Fitting a minibinder to a group II intron maturase domain

A surface that mixes aromatic rings with lysines and arginines poses two problems: a binder must cover the rings with nonpolar atoms and also accommodate the charges beside them. This site, on a group II intron maturase-specific domain-containing protein from Oscillatoriophycideae, is such a surface. All structures and binding effects here are model predictions, and experiments might show something different.

Target sequence: MKEKVLAFCQRIGEEIKALNGTTAEAIIRKLNPILRGFANYYKIGVSKETFAYISQRTWYYLWKWAKRKHPNKSNKWVKKQYFRTVDGDRWTFSCFPEVRGAKKETKKLIYSL

Starting binder sequence: MSKKERMAAALEKAKKEAKNVDDLMAAFDEFMEIFFESDGSDDEDEDEIDKEPEKHFMEFLKLLLKFADKQ

A model of the two together, with the target as the first chain:
């Protein structure tokens, strides 16, 4: 189980690195199916501690992505752009997609349940 | 205490006192609140912080993995 968790986190990091220079919406669209699939597949057999580890390691990769995209902006500015409280969860990677003719909803990255 | 010292203290508290993952997550939230503060008085130098916060993040990840392995 530990090896599968570490490999999954490495995959997440690689997916985020492959999206350097893109948008938060692109990352969310790519990662949510991957994270949701992992959570559904392992939901009964994976501990709360394991999901916490995955979530925090994913957060770290996203933070590095955001810093690389905005090298001349302060940490506070970068945090305000990409990480906000959503549904009671602090530090949620999220965006407000701008779509033609539609009111946007906050699009958030779904961590494990 | 300086911002740097307060971040290190949050990590040391987690190392000494955390009994479970909820304790670690609370300590991480405290660390993050300090990290994103804008009002460090004499040493508002974000470039100096980049290496130190990365080390602290890695230490929190190591602690989380230890608790995940114990299960």
């Amino acid at each position: 189980m530990k090896e599968k968790v570490l490999a999954f986190c490495q995959r997440i990091g690689e997916e985020i690195k492959a999206l350097n220079g893109t948008t938060a919406e692109a990352i969310i669209r790519k990662l949510n199916p991957i994270l949701r699939g992992f959570a559904n597949y392992y939901k009964i057999g994976v501990s709360k501690e394991t999901f916490a580890y995955i979530s925090q390691r994913t957060w770290y990769y996203l933070w590095k992505w955001a810093k690389r995209k905005h090298p001349n902006k302060s940490n506070k500015w970068v945090k305000k752009q990409y990480f906000r409280t959503v549904d009671g969860d602090r530090w949620t990677f999220s965006c407000f997609p701008e779509v033609r003719g539609a009111k946007k909803e906050t699009k958030k990255l779904i961590y494990s349940l | 205490m300086s911002k740097k010292e307060r971040m290190a203290a949050a990590l040391e508290k987690a190392k000494k006192e955390a009994k479970n993952v909820d304790d670690l997550m609370a300590a991480f939230d405290e660390f993050m609140e300090i990290f994103f503060e804008s009002d460090g008085s004499d040493d508002e130098d974000e470039d100096e912080i980049d290496k130190e916060p990365e080390k602290h993040f890695m230490e929190f990840l190591k602690l989380l993995l230890k608790f995940a392995d114990k299960q």

The 71-residue binder engages mainly through two helices. Helix 2 runs from the target's Lys48 toward its Trp59, Trp63 and Trp91, while helix 3 lies along the target's Tyr53, Gln56 and Tyr60. Every mutation is in the binder, and each mutant is built from and compared with the running best, initially the starting design.

F36Y/E54R is computed to be strongly unfavorable. On helix 2, the binder's Phe36 sits among the target's Trp59, Trp63, Asn75, Lys79 and Trp91, and on helix 3 its Glu54 hydrogen-bonds to target Tyr60. The mutant cannot be placed reliably, so its contacts are unknown. Either the added hydroxyl or the reversed charge could be responsible.

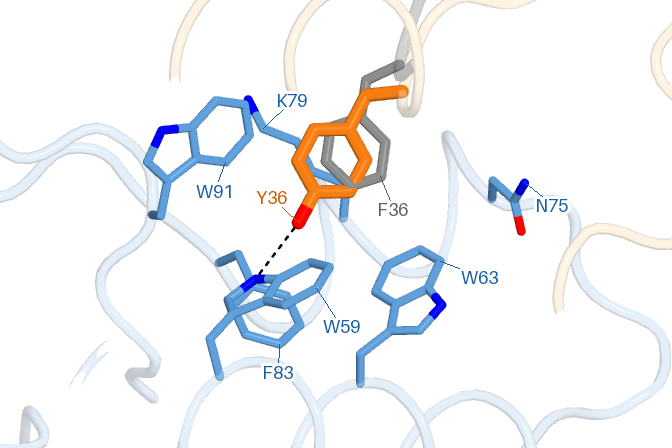
F36Y near target Trp59, Trp63 and Trp91, with the old side chain gray, the new one orange and target residues blue. Here and below, any dashes link polar atoms that lie close in one sampled model; the text follows the consensus of the predictions, so the two can differ.

D50R/F67Y is expected to be a weaker binder. Before and after, binder loop position 50 only grazes the target's Lys67 and Asn75, and helix 3 position 67 only grazes its Glu49. These contacts explain little, although arginine near a lysine might be repelled.

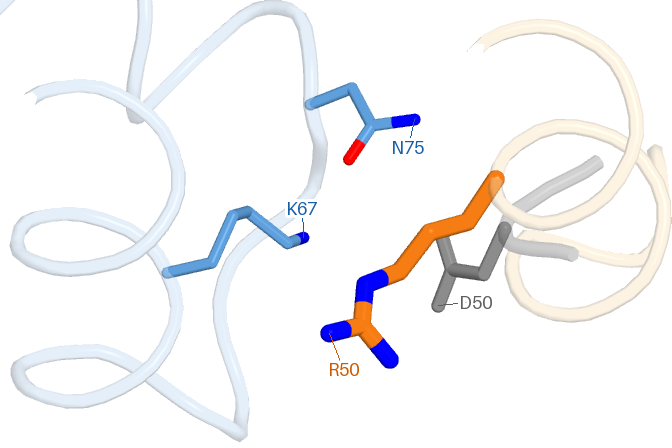
D50R beside target Lys67 and Asn75.

The computed effect of F36W/E46D is unfavorable. The binder's loop residue Glu46 originally hydrogen-bonds to the backbone of target Asn75, and the mutant's placement is uncertain. Aspartate may fall short, or tryptophan may crowd the space that held Phe36.

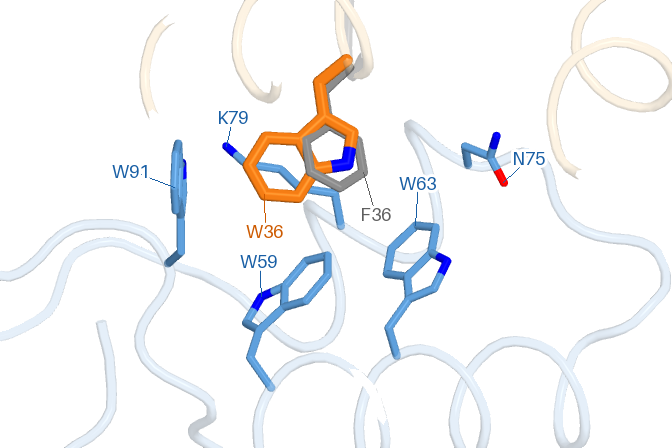
F36W among target Trp59, Trp63, Asn75, Lys79 and Trp91.

With V21E/D22W, binding is expected to weaken. On helix 2, Glu21 keeps valine's contacts with target Lys48 and Glu49 but brings a negative charge close to the latter. Trp22 gives up aspartate's salt bridge to Lys48. Both changes plausibly spoil the charge match, despite a new contact between binder Ala68 and target Thr50.

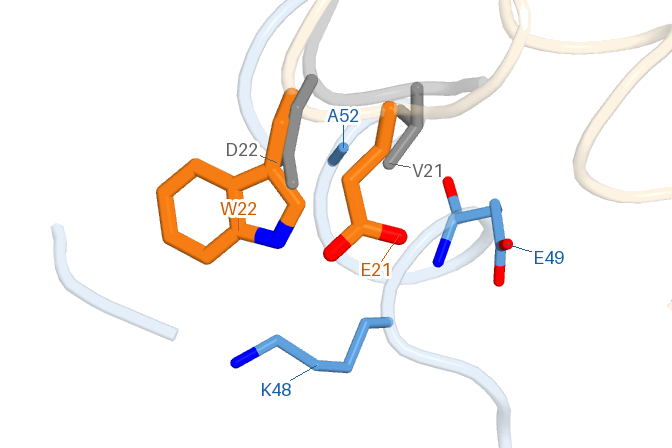
V21E and D22W near target Lys48, Glu49 and Ala52.

F36Y/F67R is expected to be a much weaker binder, and no dependable arrangement emerges. Since the binder's Phe67 hardly reaches the target, suspicion falls on Tyr36, whose hydroxyl may fit poorly among the target's tryptophans.

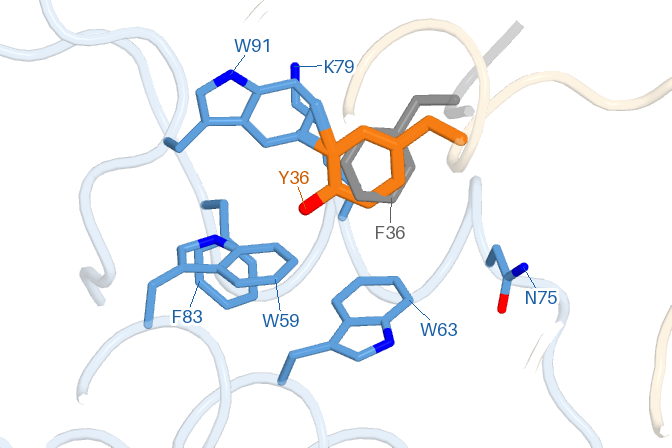
F36Y with target Trp59, Trp63, Phe83 and Trp91.

E46D/L65M is computed to be neutral. On helix 3, Met65 covers target Lys2, Leu6 and Tyr53 as leucine does, while the binder's Asp46 loses the hydrogen bond to target Asn75. That bond seems dispensable, which points toward F36W as the earlier problem in F36W/E46D.

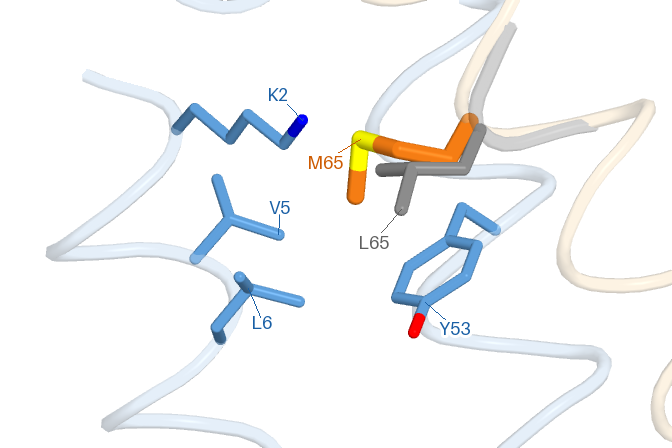
L65M against target Lys2, Val5, Leu6 and Tyr53.

M32I/E46R comes out unfavorable in the calculation. On helix 2, Ile32 retains methionine's contacts with target Trp59 and Trp91. Arg46 trades the bond to target Asn75 for a glancing approach to target Pro71, and binder Ser38 loses its hydrogen bond to target Lys76. Isoleucine's branched shape or the added positive charge might be the cost.

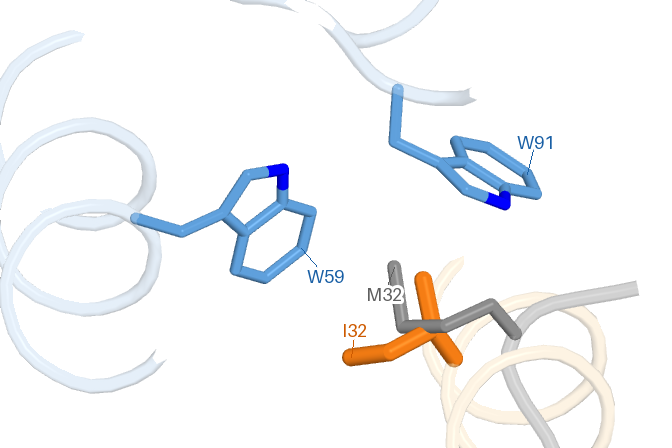
M32I beside target Trp59 and Trp91.

M32K/L65M is expected to be a stronger binder and becomes the running best. Lys32 still lies against target Trp59 and Trp91 and adds a hydrogen bond to target Gln56, while Met65 preserves leucine's contacts. Binder Met25 gains target Ala52, though the bond from binder Ser38 to target Lys76 disappears. Because L65M was part of a neutral pair, lysine is the likelier contributor: its flexible carbon chain can cover rings while its amine reaches a polar partner.

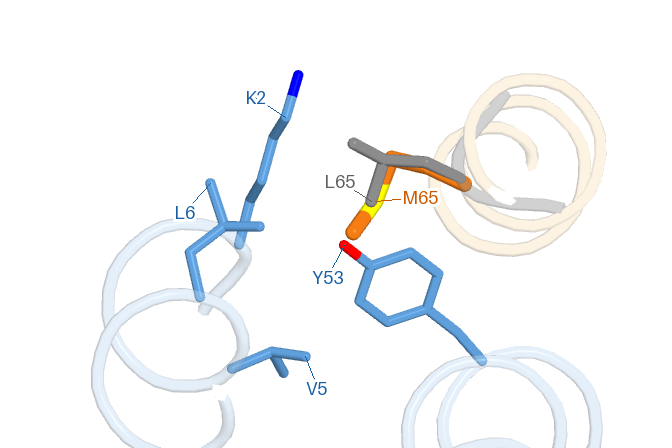
L65M with target Lys2, Val5, Leu6 and Tyr53.

For K32Y/F36N, the computed effect is strongly unfavorable. Both binder residues that lie against target Trp59 and Trp91 are replaced, and the resulting complex is too uncertain to read. Tyrosine may not reproduce lysine's bond to target Gln56, and asparagine's amide may cover the rings poorly.

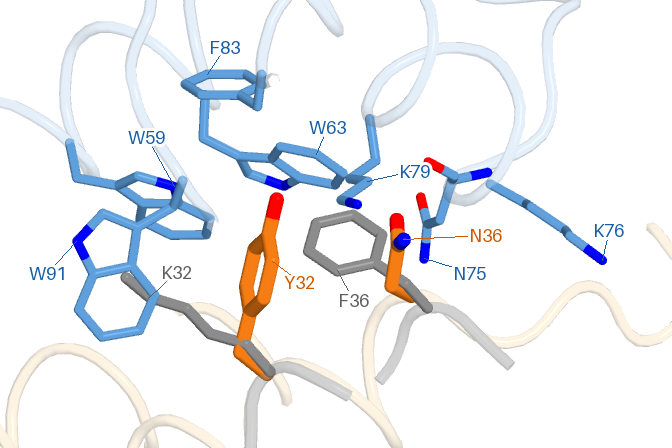
K32Y and F36N near target Trp59, Trp63, Asn75 and Trp91.

F36Y/D69N is expected to bind more weakly. Tyr36 keeps target Asn75 and Trp91 but loses phenylalanine's contacts with Trp59, Trp63 and Lys79, suggesting a poorer fit. On helix 3, uncharged Asn69 cannot maintain aspartate's salt bridge to target Lys2.

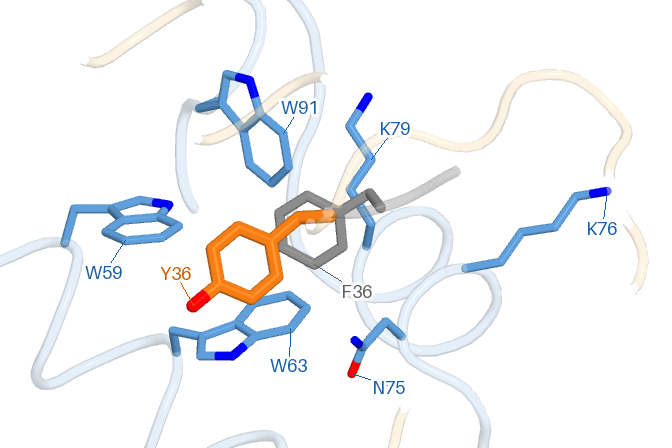
F36Y among target Trp59, Trp63, Asn75, Lys79 and Trp91.

A much weaker binder is expected from K32I/F36Y. Isoleucine has no polar tip to bond with target Gln56, and tyrosine again replaces the binder's Phe36. With the mutant's position unresolved, the blame cannot be divided.

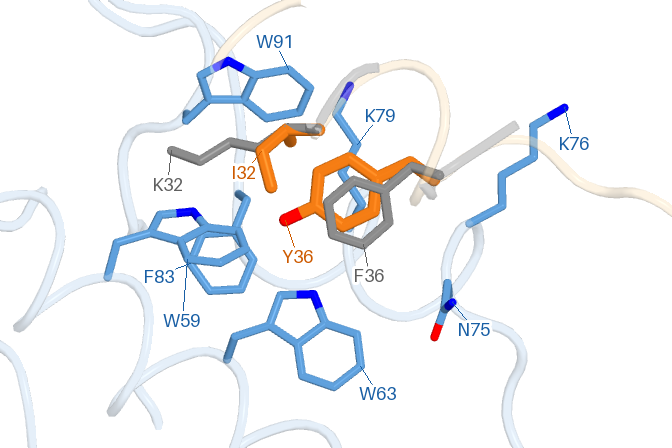
K32I and F36Y near target Trp59, Trp63, Lys79 and Trp91.

F36L/D50E leaves expected binding essentially unchanged and is not kept. Leu36 gives up target Trp59 and Trp63, retains Asn75, Lys79 and Trp91, and adds Lys76. In the binder's loop, Glu50 merely brushes target Lys67 and Asn75, where aspartate has no lasting contact. Position 36 apparently does not require a ring.

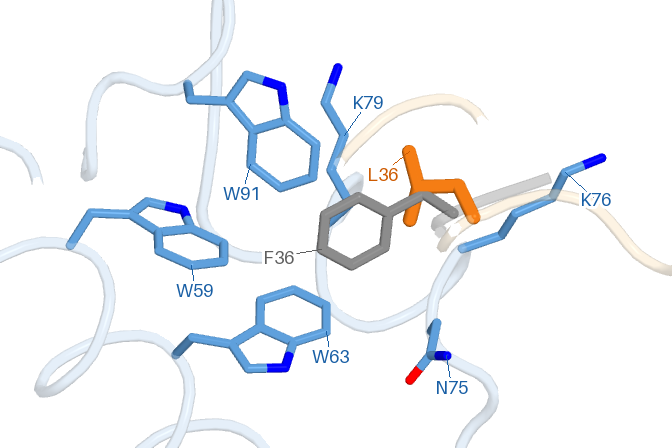
F36L near target Asn75, Lys76, Lys79 and Trp91.

F35V/L61A is computed to be unfavorable. On helix 2, Phe35 covers target Trp63 and Asn75, whereas valine scarcely reaches Asn75. On helix 3, Leu61 rests against target Tyr53, Gln56 and Arg57, whereas alanine only skims Tyr53 and Arg57. Both truncations probably leave useful surface uncovered.

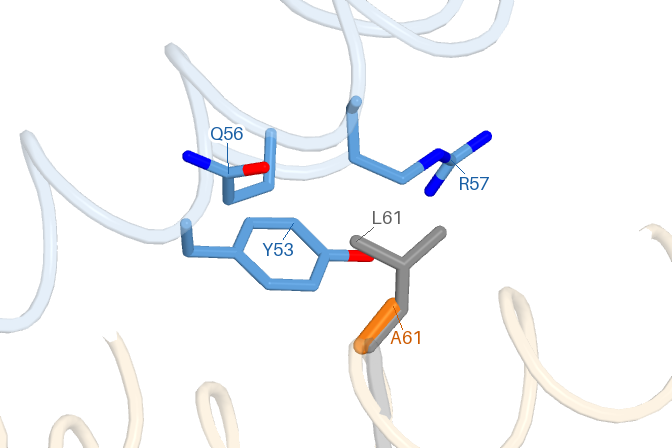
L61A facing target Tyr53, Gln56 and Arg57.

F28L/S38D is computed to be favorable, making it the running best. On helix 2, Leu28 keeps phenylalanine's contact with target Gln56, and in the loop Asp38 settles against target Lys76, which serine only brushes. Binder Phe57 and Gln71 gain target Gln56 and Ser47, respectively. Binder Met25 loses target Ala52, and binder Asp69 loses its salt bridge to target Lys2. An acid beside a lysine may help, as may the smaller leucine, but neither is tested alone.

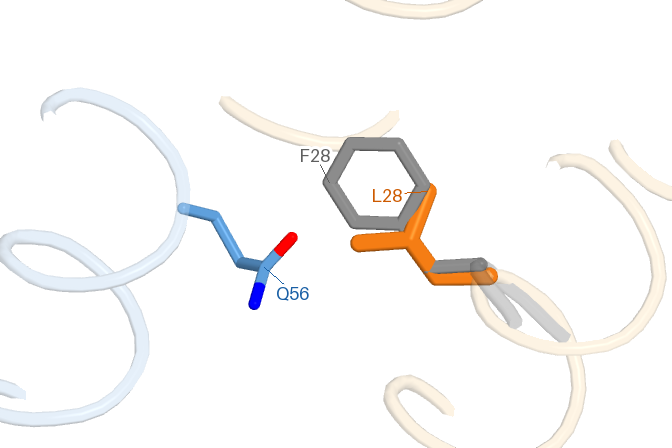
F28L beside target Gln56.

F31W/F36T is expected to strengthen binding and takes over as the running best. Helix 2 position 31 has no persistent target contact with either ring. Thr36 keeps all of phenylalanine's partners except target Trp59. Binder Glu33 gains a salt bridge to target Lys79, the backbone of binder Phe35 hydrogen-bonds to target Asn75, and binder Phe67 meets target Glu49. Glu33 loses its packing against target Arg90, and binder Met65 loses target Leu6. Compact threonine may let the helix settle closer, though Trp31 could contribute from within the binder.

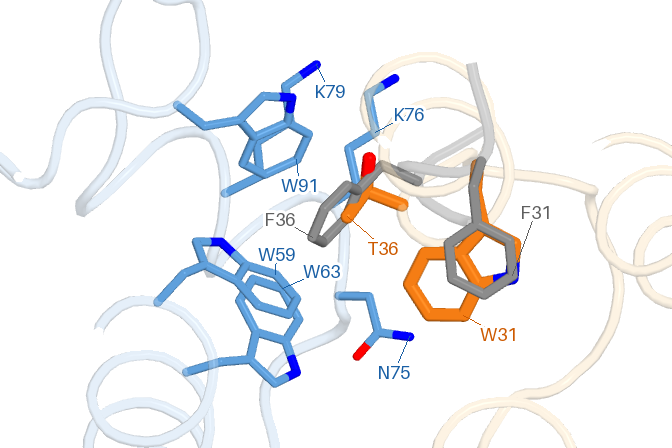
F36T and F31W, with target Trp59, Trp63, Asn75, Lys79 and Trp91.

E30F/M58K makes little computed difference and is set aside. Helix 2 position 30 stays clear of the target. On helix 3, Lys58 loses methionine's contact with target Tyr60, and binder Phe67 leaves target Glu49, so these contacts seem secondary.

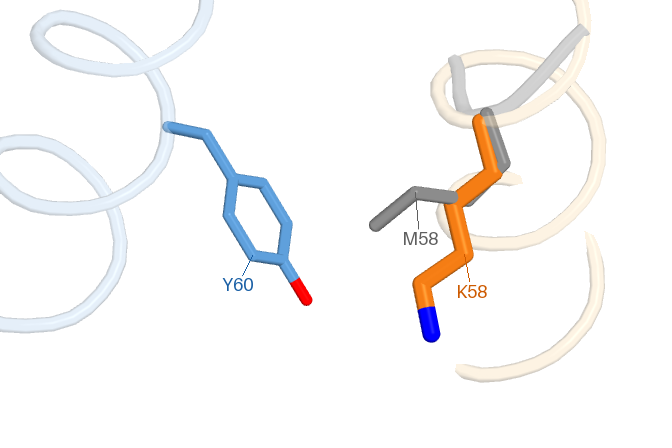
M58K near target Tyr60.

M25L/F35Y is expected to bind about as well as the running best, which stays in place. On helix 2, Leu25 adds target Ala52 to methionine's contact with Gln56, and Tyr35 keeps phenylalanine's interactions while hydrogen-bonding to target Trp63. Binder Leu64 and Phe67 lose target Ala52 and Glu49, respectively, perhaps offsetting those gains.

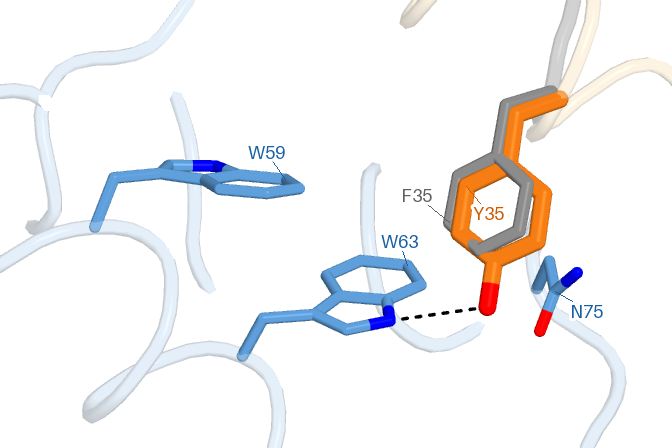
F35Y beside target Trp59, Trp63 and Asn75.

The overall best design carries F28L/F31W/M32K/F36T/S38D/L65M. It has a confidently modelled interface and is expected to be a much stronger binder than the start.

Final binder sequence: MSKKERMAAALEKAKKEAKNVDDLMAALDEWKEIFTEDDGSDDEDEDEIDKEPEKHFMEFLKLLMKFADKQ

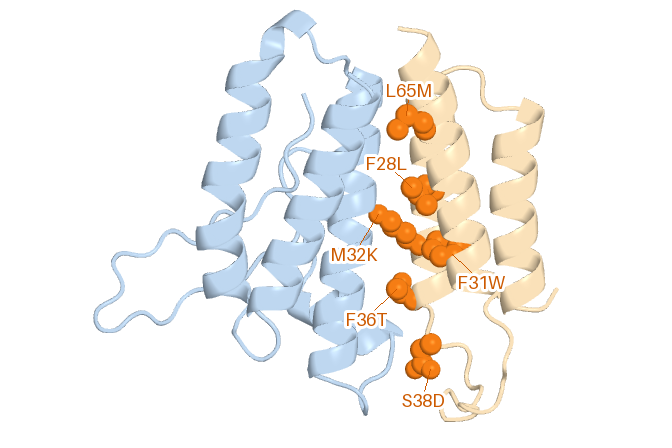
The final complex, with the target pale blue, the binder pale orange and side chains that differ from the start shown as orange spheres.

The predictions favor a binder that covers this target's aromatic rings without crowding them. At binder position 32 they favor lysine, which spans target Trp59 and Trp91 and bonds to Gln56. At binder position 36, threonine appears in the best design, and phenylalanine and leucine are tolerated. Every mutant with tyrosine, tryptophan or asparagine there fares worse, though always alongside another mutation. Binder position 35 suits phenylalanine or tyrosine against target Trp63. Sizeable nonpolar residues at binder positions 57, 61, 64 and 65 cover the stretch from target Tyr53 to Tyr60, and leucine suffices at binder position 28.

Around this core, the predictions favor acids facing the target's basic residues: binder Asp22 with Lys48, Glu33 with Lys79 and Arg90, Asp38 with Lys76, and Asp69 with Lys2, a bridge present again in the final model. They disfavor shrinking binder positions 35 and 61 together, or placing an acid near target Glu49 while giving up the bridge to Lys48.